# Side-chain swaps in a minibinder for a peptidoglycan binding-like domain

The starting design was a 70-residue minibinder that laid two helices and an N-terminal loop against its target, a peptidoglycan binding-like domain-containing protein from Cyanophyceae.

Target sequence: MTNYKNSEIRSILNGLGYRSHLNSNDLDFPISQDESDLTDEPTRKAIMKFQVDYDLTVDGVVGQQTMAKMQEEMNVLHEELNWIMGTNISLDQPFYGRKTINAVQQFQRRYIITIDGLASFALREELFETLQDNAQATSTNTAVI

Starting binder: HIDLNELSLSELKTFKRVLASRHAEFVKRHGGTEPEKIASYAAFLAMLKAKIERIELGEELDGEQLRRRR

Binder helix 1 ran across the target's acidic E73, E79 and E80 and its nonpolar W83, F128 and L131. Helix 2 met the target between F128 and Q136, while the N-terminal loop lay near target W83, N134 and T138. All structures and binding effects described here were computed, not measured.

## T14R/Y41Q

Binder T14, on helix 1, rested against target E79. Binder Y41, on helix 2, touched target F128 and Q132 and hydrogen-bonded to E129. The pair of swaps was predicted to boost binding, and this variant became the current lead.

R14 only grazed E79, and Q41 kept just the F128 contact, but binder I2 gained a backbone hydrogen bond with target N134, and binder I2 and L4 reached target A135. A better-seated loop may explain the gain, though neither swap can be credited alone.

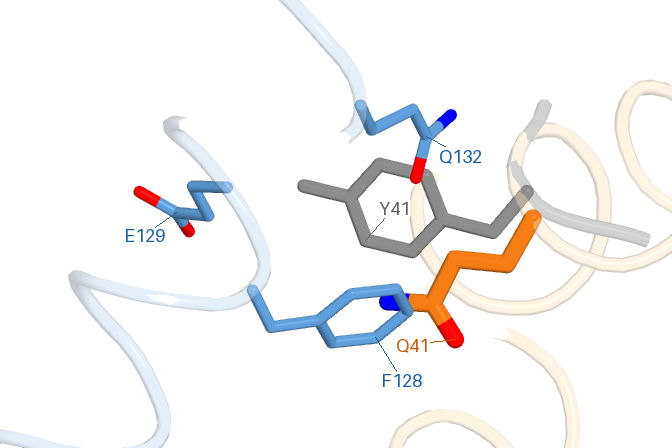
Y41Q beside target F128, E129 and Q132, with the old side chain gray, the new one orange and target residues blue. Throughout, dashed lines are the polar contacts of just the one model drawn; a bond that most other predictions lack is treated as absent in the text.

## L4Q/F15W

In the lead, binder L4 touched target A135, and binder F15 nestled among target W83, L131 and A135. These swaps were predicted to diminish binding sharply.

Q4 shifted to target I145, while W15 left A135 and reached target V76 and E79. Binder I2 lost its hold on target N134 and A135. The larger ring, the polar loop residue or both probably unseated the loop.

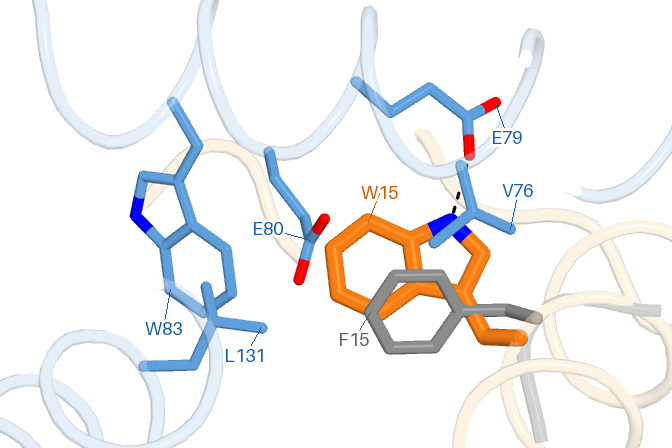
F15W, with the old binder laid onto the new pose, among target V76, E79, W83 and L131.

## L19M/R22V

On helix 1, L19 contacted target F128 and L131, and R22 formed salt bridges with target E73 and E80. Predicted binding fell steeply with the two swaps.

M19 kept the leucine's partners and added target Q132, whereas V22 touched only F128. A short, uncharged valine cannot bridge two carboxylates, so it was the likelier cause.

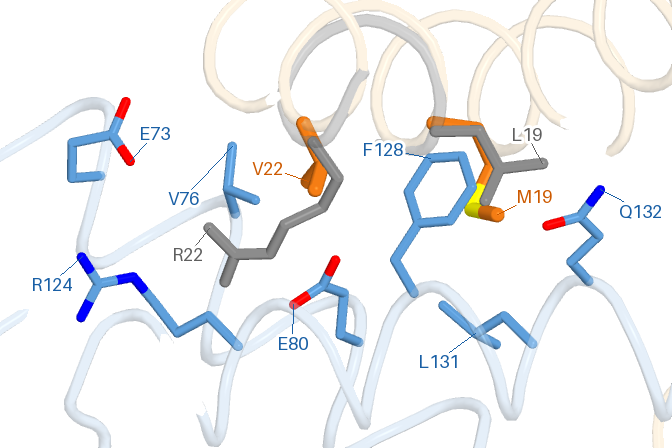
R22V and L19M near target E73, E80, F128 and L131.

## Q41F/F44N

On helix 2, Q41 lay against target F128, and F44 covered target Q132, A135 and Q136. This variant was predicted to diminish binding and was set aside.

F41 added contact with Q132, but N44 offered only a hydrogen bond to that residue. Elsewhere, binder R17 lost a salt bridge to target E79, and binder I2 left A135. These scattered losses may have outweighed the new packing.

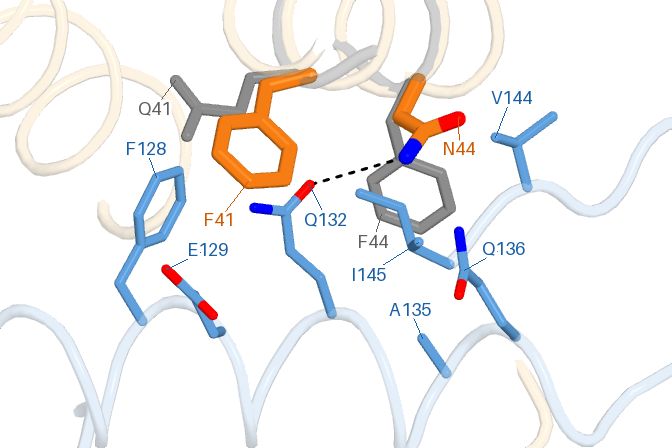
F44N and Q41F facing target F128, Q132, A135 and Q136.

## S40Q/F44S

Binder S40 brushed target Q132 and Q136, both also contacted by binder F44. Swapping the two left predicted binding about level, and the lead stayed.

Neither Q40 nor S44 held a steady target contact. The F44 ring thus appeared dispensable, which argues against blaming the previous result on its removal alone.

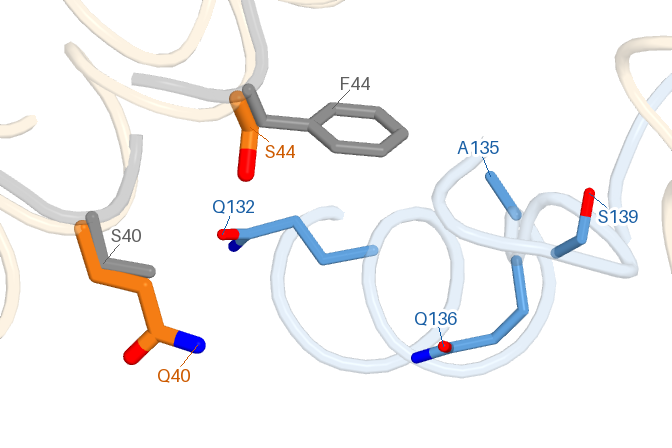
F44S and S40Q opposite target Q132, A135 and Q136.

## L19F/S21I

Binder L19 sat against target F128 and L131, and binder S21 against target V76. Together the swaps were predicted to boost binding, and both were carried forward.

F19 touched target F128 and Q132, while I21 spanned target E72 and V76. Binder R22 and F26 also gained contacts with V76 and F128, respectively. Larger nonpolar side chains plausibly filled the space along helix 1 more fully, although their separate contributions are unknown.

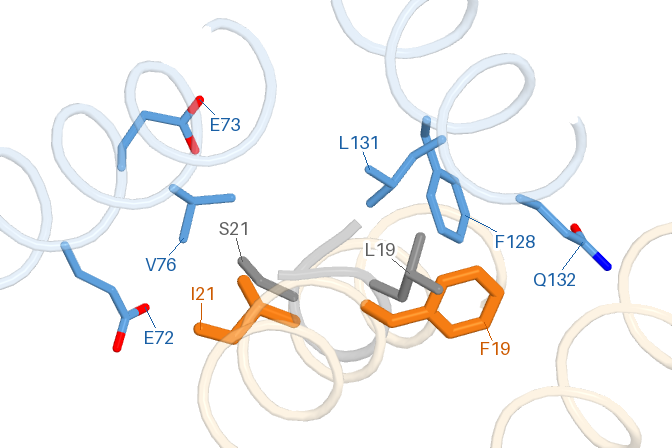
L19F and S21I with target E72, V76, F128, L131 and Q132.

## F15L/K28R

Binder F15 occupied the target's W83, L131 and A135 patch. Binder K28 paired with target D55 and hydrogen-bonded to the D53 backbone. The swaps made no clear difference to predicted binding and were not kept.

L15 still touched W83 and L131, suggesting that a smaller hydrophobe could serve. R28 retained the backbone bond and lay against target Y54 and D55 without the salt bridge.

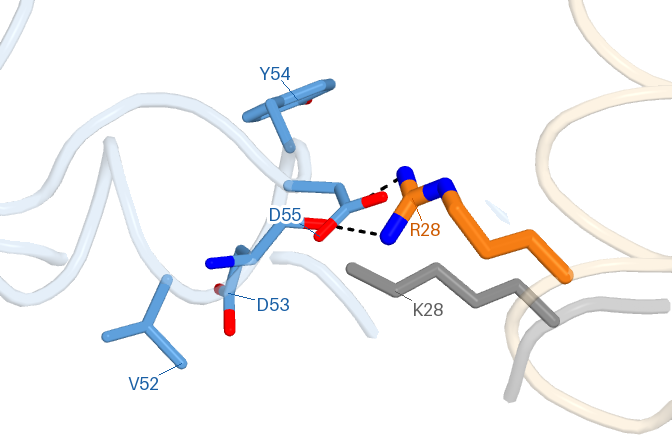
K28R alongside target V52, D53, Y54 and D55.

## R17V/I21Y

Binder R17 skimmed target E72, V76 and E79, while binder I21 contacted the first two more firmly. Modelled binding held steady, so the lead stood.

V17 had no lasting contact, and Y21 added a hydrogen bond to target E73. An exposed hydrogen bond competes with water, which may be why it brought no net benefit.

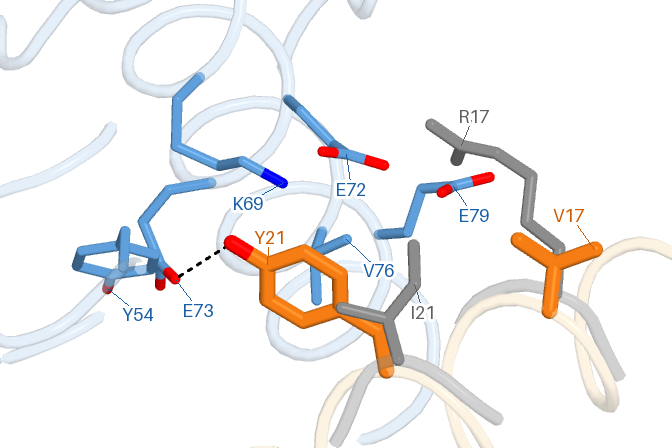
I21Y and R17V near target E72, E73, V76 and E79.

## H1Q/V18G

The binder's terminal H1 lightly touched target N134, and its V18 leaned on target E79 and E80. Little change in binding was predicted, and neither swap was adopted.

Q1 remained marginal, and G18 only brushed target V76. Glycine removes packing and usually destabilizes helices, so the contacts do not explain this tolerance.

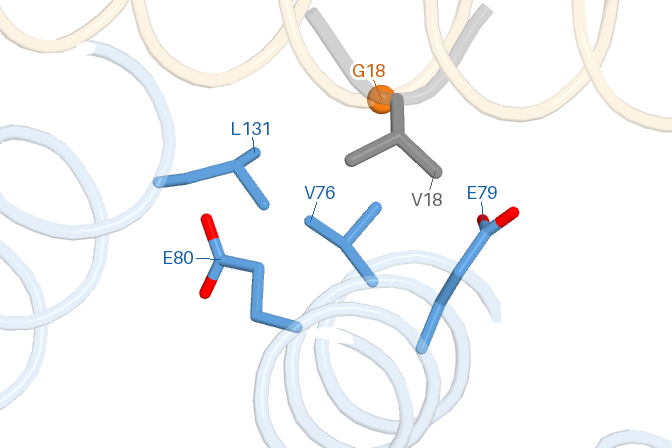
V18G beside target V76, E79 and E80.

## F19Y/R22H

Binder F19 met target F128 and Q132, while binder R22 bridged target E73 and E80. This combination was predicted to diminish binding greatly.

Y19 kept its partners and hydrogen-bonded to Q132. H22 hydrogen-bonded to E80 and stayed well packed, yet both salt bridges vanished. Histidine is shorter than arginine and mostly neutral, so lost charge pairing again seemed the likely cause.

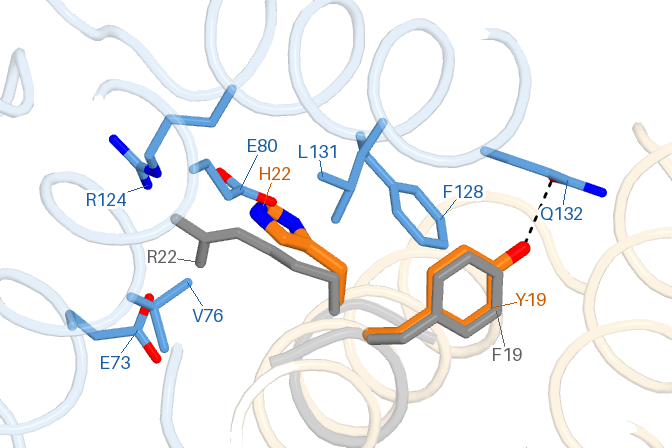
R22H and F19Y amid target E73, E80, F128 and Q132.

## K37Y/Q41L

On helix 2, K37 formed a salt bridge with target E129, and Q41 touched target F128. The swaps diminished predicted binding and were dropped.

Y37 made only glancing contact with target E129 and Q132. L41 reached Q132, but binder S40 lost its hydrogen bond there. The extra packing probably failed to repay the lost polar interactions.

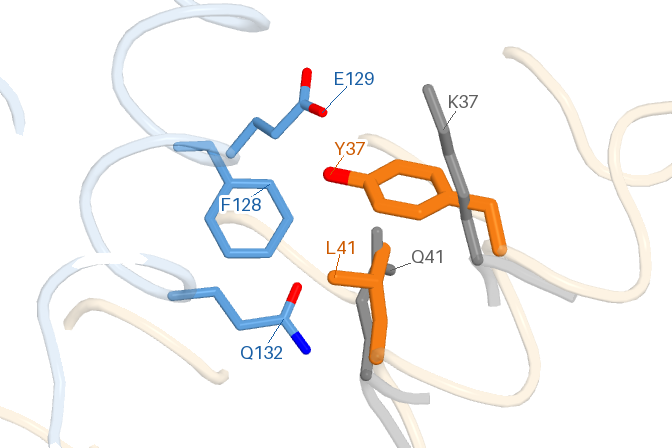
Q41L and K37Y against target F128, E129 and Q132.

## H1K/A39E

Binder H1 scarcely reached target N134, and A39 on helix 2 had no stable partner. Binding was predicted to stay much the same, leaving the lead in place.

K1 and E39 were just as peripheral, so their charges presumably had little to act on.

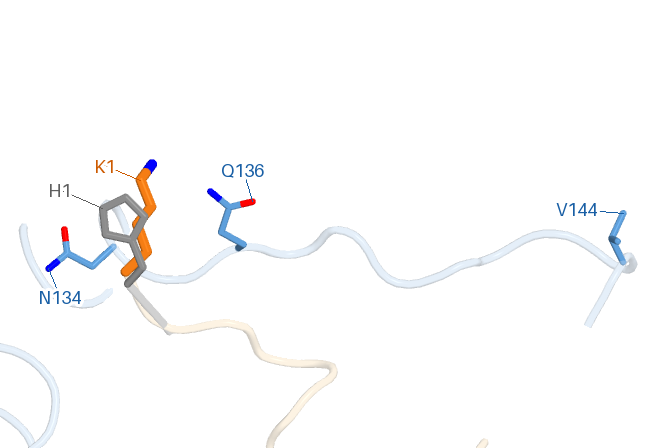
H1K near target N134, Q136 and V144.

## H1L/H30N

Here the loosely placed binder H1 was swapped along with binder H30, which touched and hydrogen-bonded to target E125. The predicted effect on binding was negligible, and the lead was retained.

L1 settled against target N134, and N30 preserved the bond to E125. A neutral amide could apparently replace histidine as the donor.

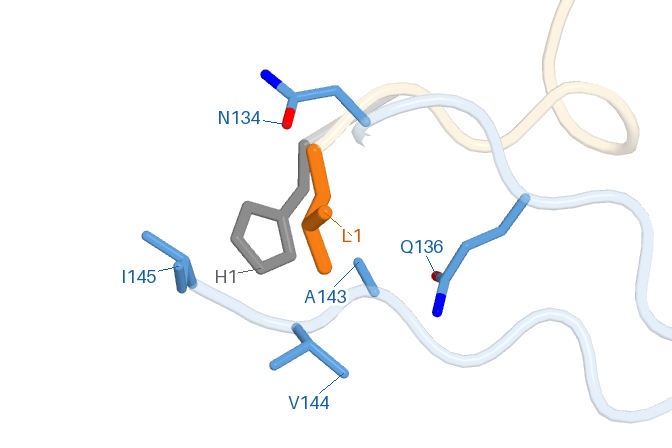
H1L with target N134, Q136 and A143 to I145.

## L4Y/H30D

Binder L4 rested on target A135, and binder H30 held its hydrogen bond to target E125. A drop in binding was predicted for this pair.

Y4 still touched A135, but D30 had no steady contact. Unlike asparagine, aspartate brings a negative charge toward E125 and normally cannot donate a side-chain hydrogen bond. That mismatch is a plausible cause, though Y4 may have contributed.

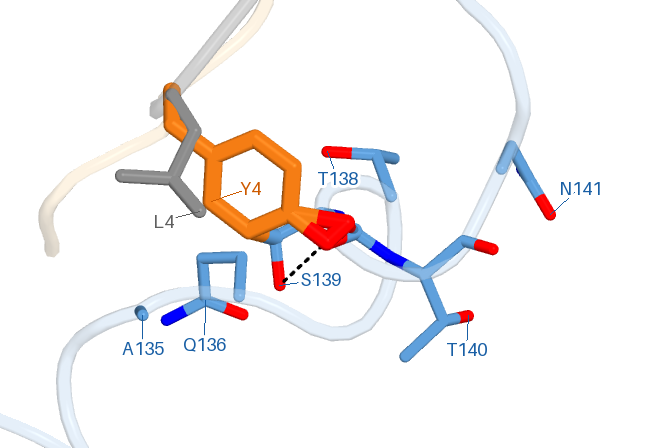
L4Y beside target A135, Q136 and T138.

## L7F/E25K

Binder L7, in the N-terminal loop, touched target W83, while E25 on helix 1 sat near the like-charged target E73. The swaps were predicted to boost binding, making this variant the current lead.

F7 stayed on W83, now joined by binder R14 and V18. K25 hydrogen-bonded to the target D53 backbone and lay against Y54. Relief of charge repulsion and closer packing around W83 could each have helped.

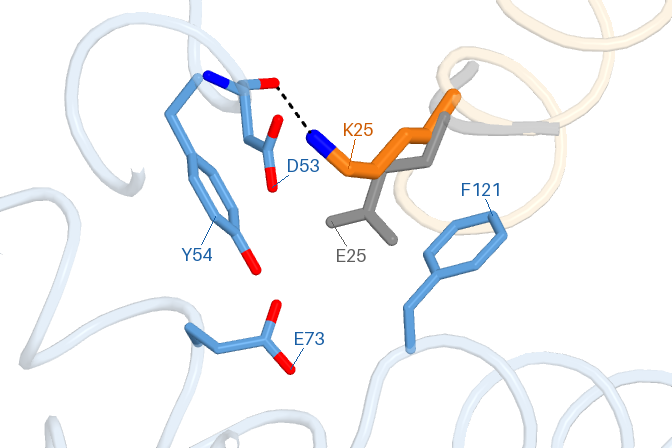
E25K among target D53, Y54, E73 and F121.

## R29L/K51R

Binder R29 lay against target F121, whereas binder K51 had no consistent contact. Predicted binding hardly moved, and the swaps were left behind.

L29 kept the F121 contact, and R51 stayed unengaged. Leucine probably supplied the same nonpolar surface as the arginine's aliphatic stem.

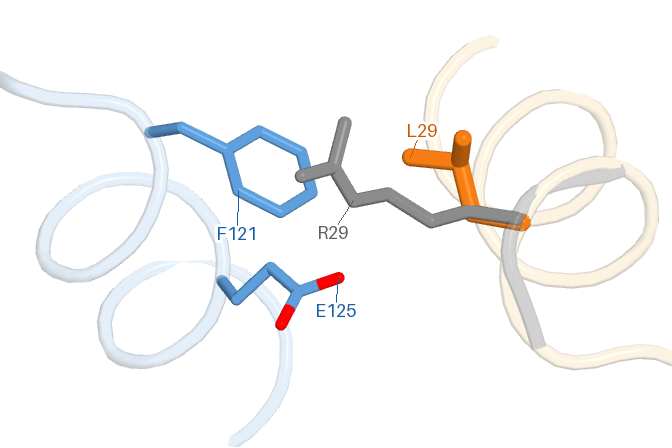
R29L next to target F121 and E125.

## I2T/K25T

Binder I2 touched target W83, N134 and A135, with backbone hydrogen bonds to N134 and Q136. Binder K25 engaged target D53 and Y54. The variant was predicted to bind about as well as the lead and did not replace it.

T2 kept its packing partners with rearranged hydrogen bonds, and T25 moved to target F121. Avoiding a negative charge at position 25 may matter more than having lysine, although a new salt bridge from binder R29 to D53 could have compensated.

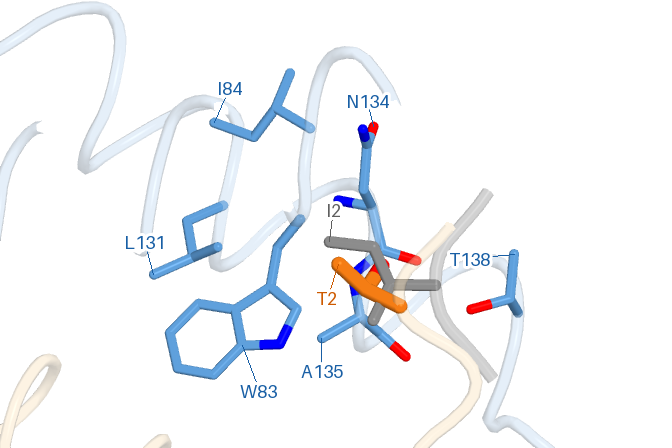
I2T with target W83, N134, A135 and T138.

## R22M/Q41V

Binder R22 paired with target E73 and E80 while lying across V76 and F128, and binder Q41 also touched F128. These swaps were predicted to diminish binding severely, and the lead was kept.

V41 retained F128, and M22 retained V76 and F128 but made no salt bridges. Binder K25 turned from target D53 to E73 without rescuing the variant. Methionine mimics the arginine's stem, so the missing charged tip was probably decisive.

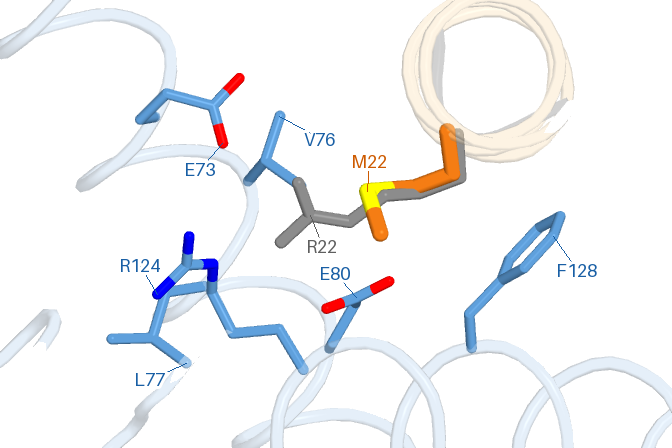
R22M surrounded by target E73, V76, E80, R124 and F128.

## The design with L7F/T14R/L19F/S21I/E25K/Y41Q

The best design overall combined T14R/Y41Q, L19F/S21I and L7F/E25K. It was predicted to bind far better than the start, and its interface was modelled with confidence.

Final binder: HIDLNEFSLSELKRFKRVFAIRHAKFVKRHGGTEPEKIASQAAFLAMLKAKIERIELGEELDGEQLRRRR

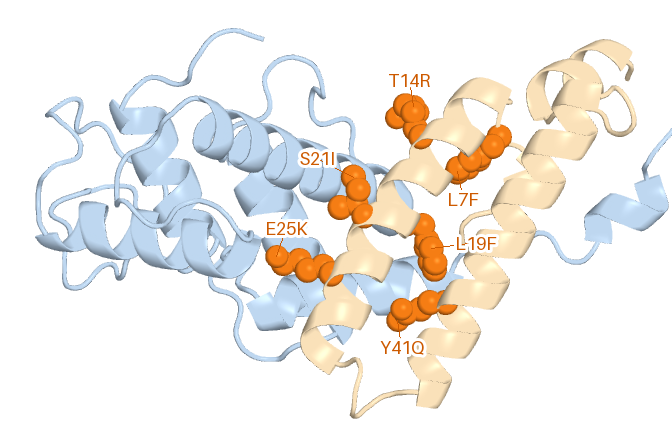
The final complex, with the target pale blue, the binder pale orange and side chains that differ from the start as orange spheres.

## What this target wants from a binder

The predictions most consistently favored arginine at binder position 22, bridging target E73 and E80. Every variant that replaced it fared far worse, although each carried a second swap. Around that anchor they favored nonpolar packing: binder F19 on target F128, I21 on target V76, and F7 and F15 on target W83, with the N-terminal loop seated along target N134 to Q136. Leucine at 15 and tyrosine at 21 were tolerated.

Near the target's other acidic residues, the predictions favored lysine at binder position 37 and a hydrogen-bond donor at 30, along with lysine or neutral threonine at 25. Glutamine served at 41, where no variant with a nonpolar replacement matched the lead. Binder positions 1, 17, 18, 29, 39, 40 and 51 accepted the changes tried.

Because all swaps came in pairs, the cautions are inferences too. The predictions argued against losing the salt bridges at binder positions 22 and 37, placing acids at 25 or 30, and combining a bulky tryptophan at 15 with a polar residue at 4.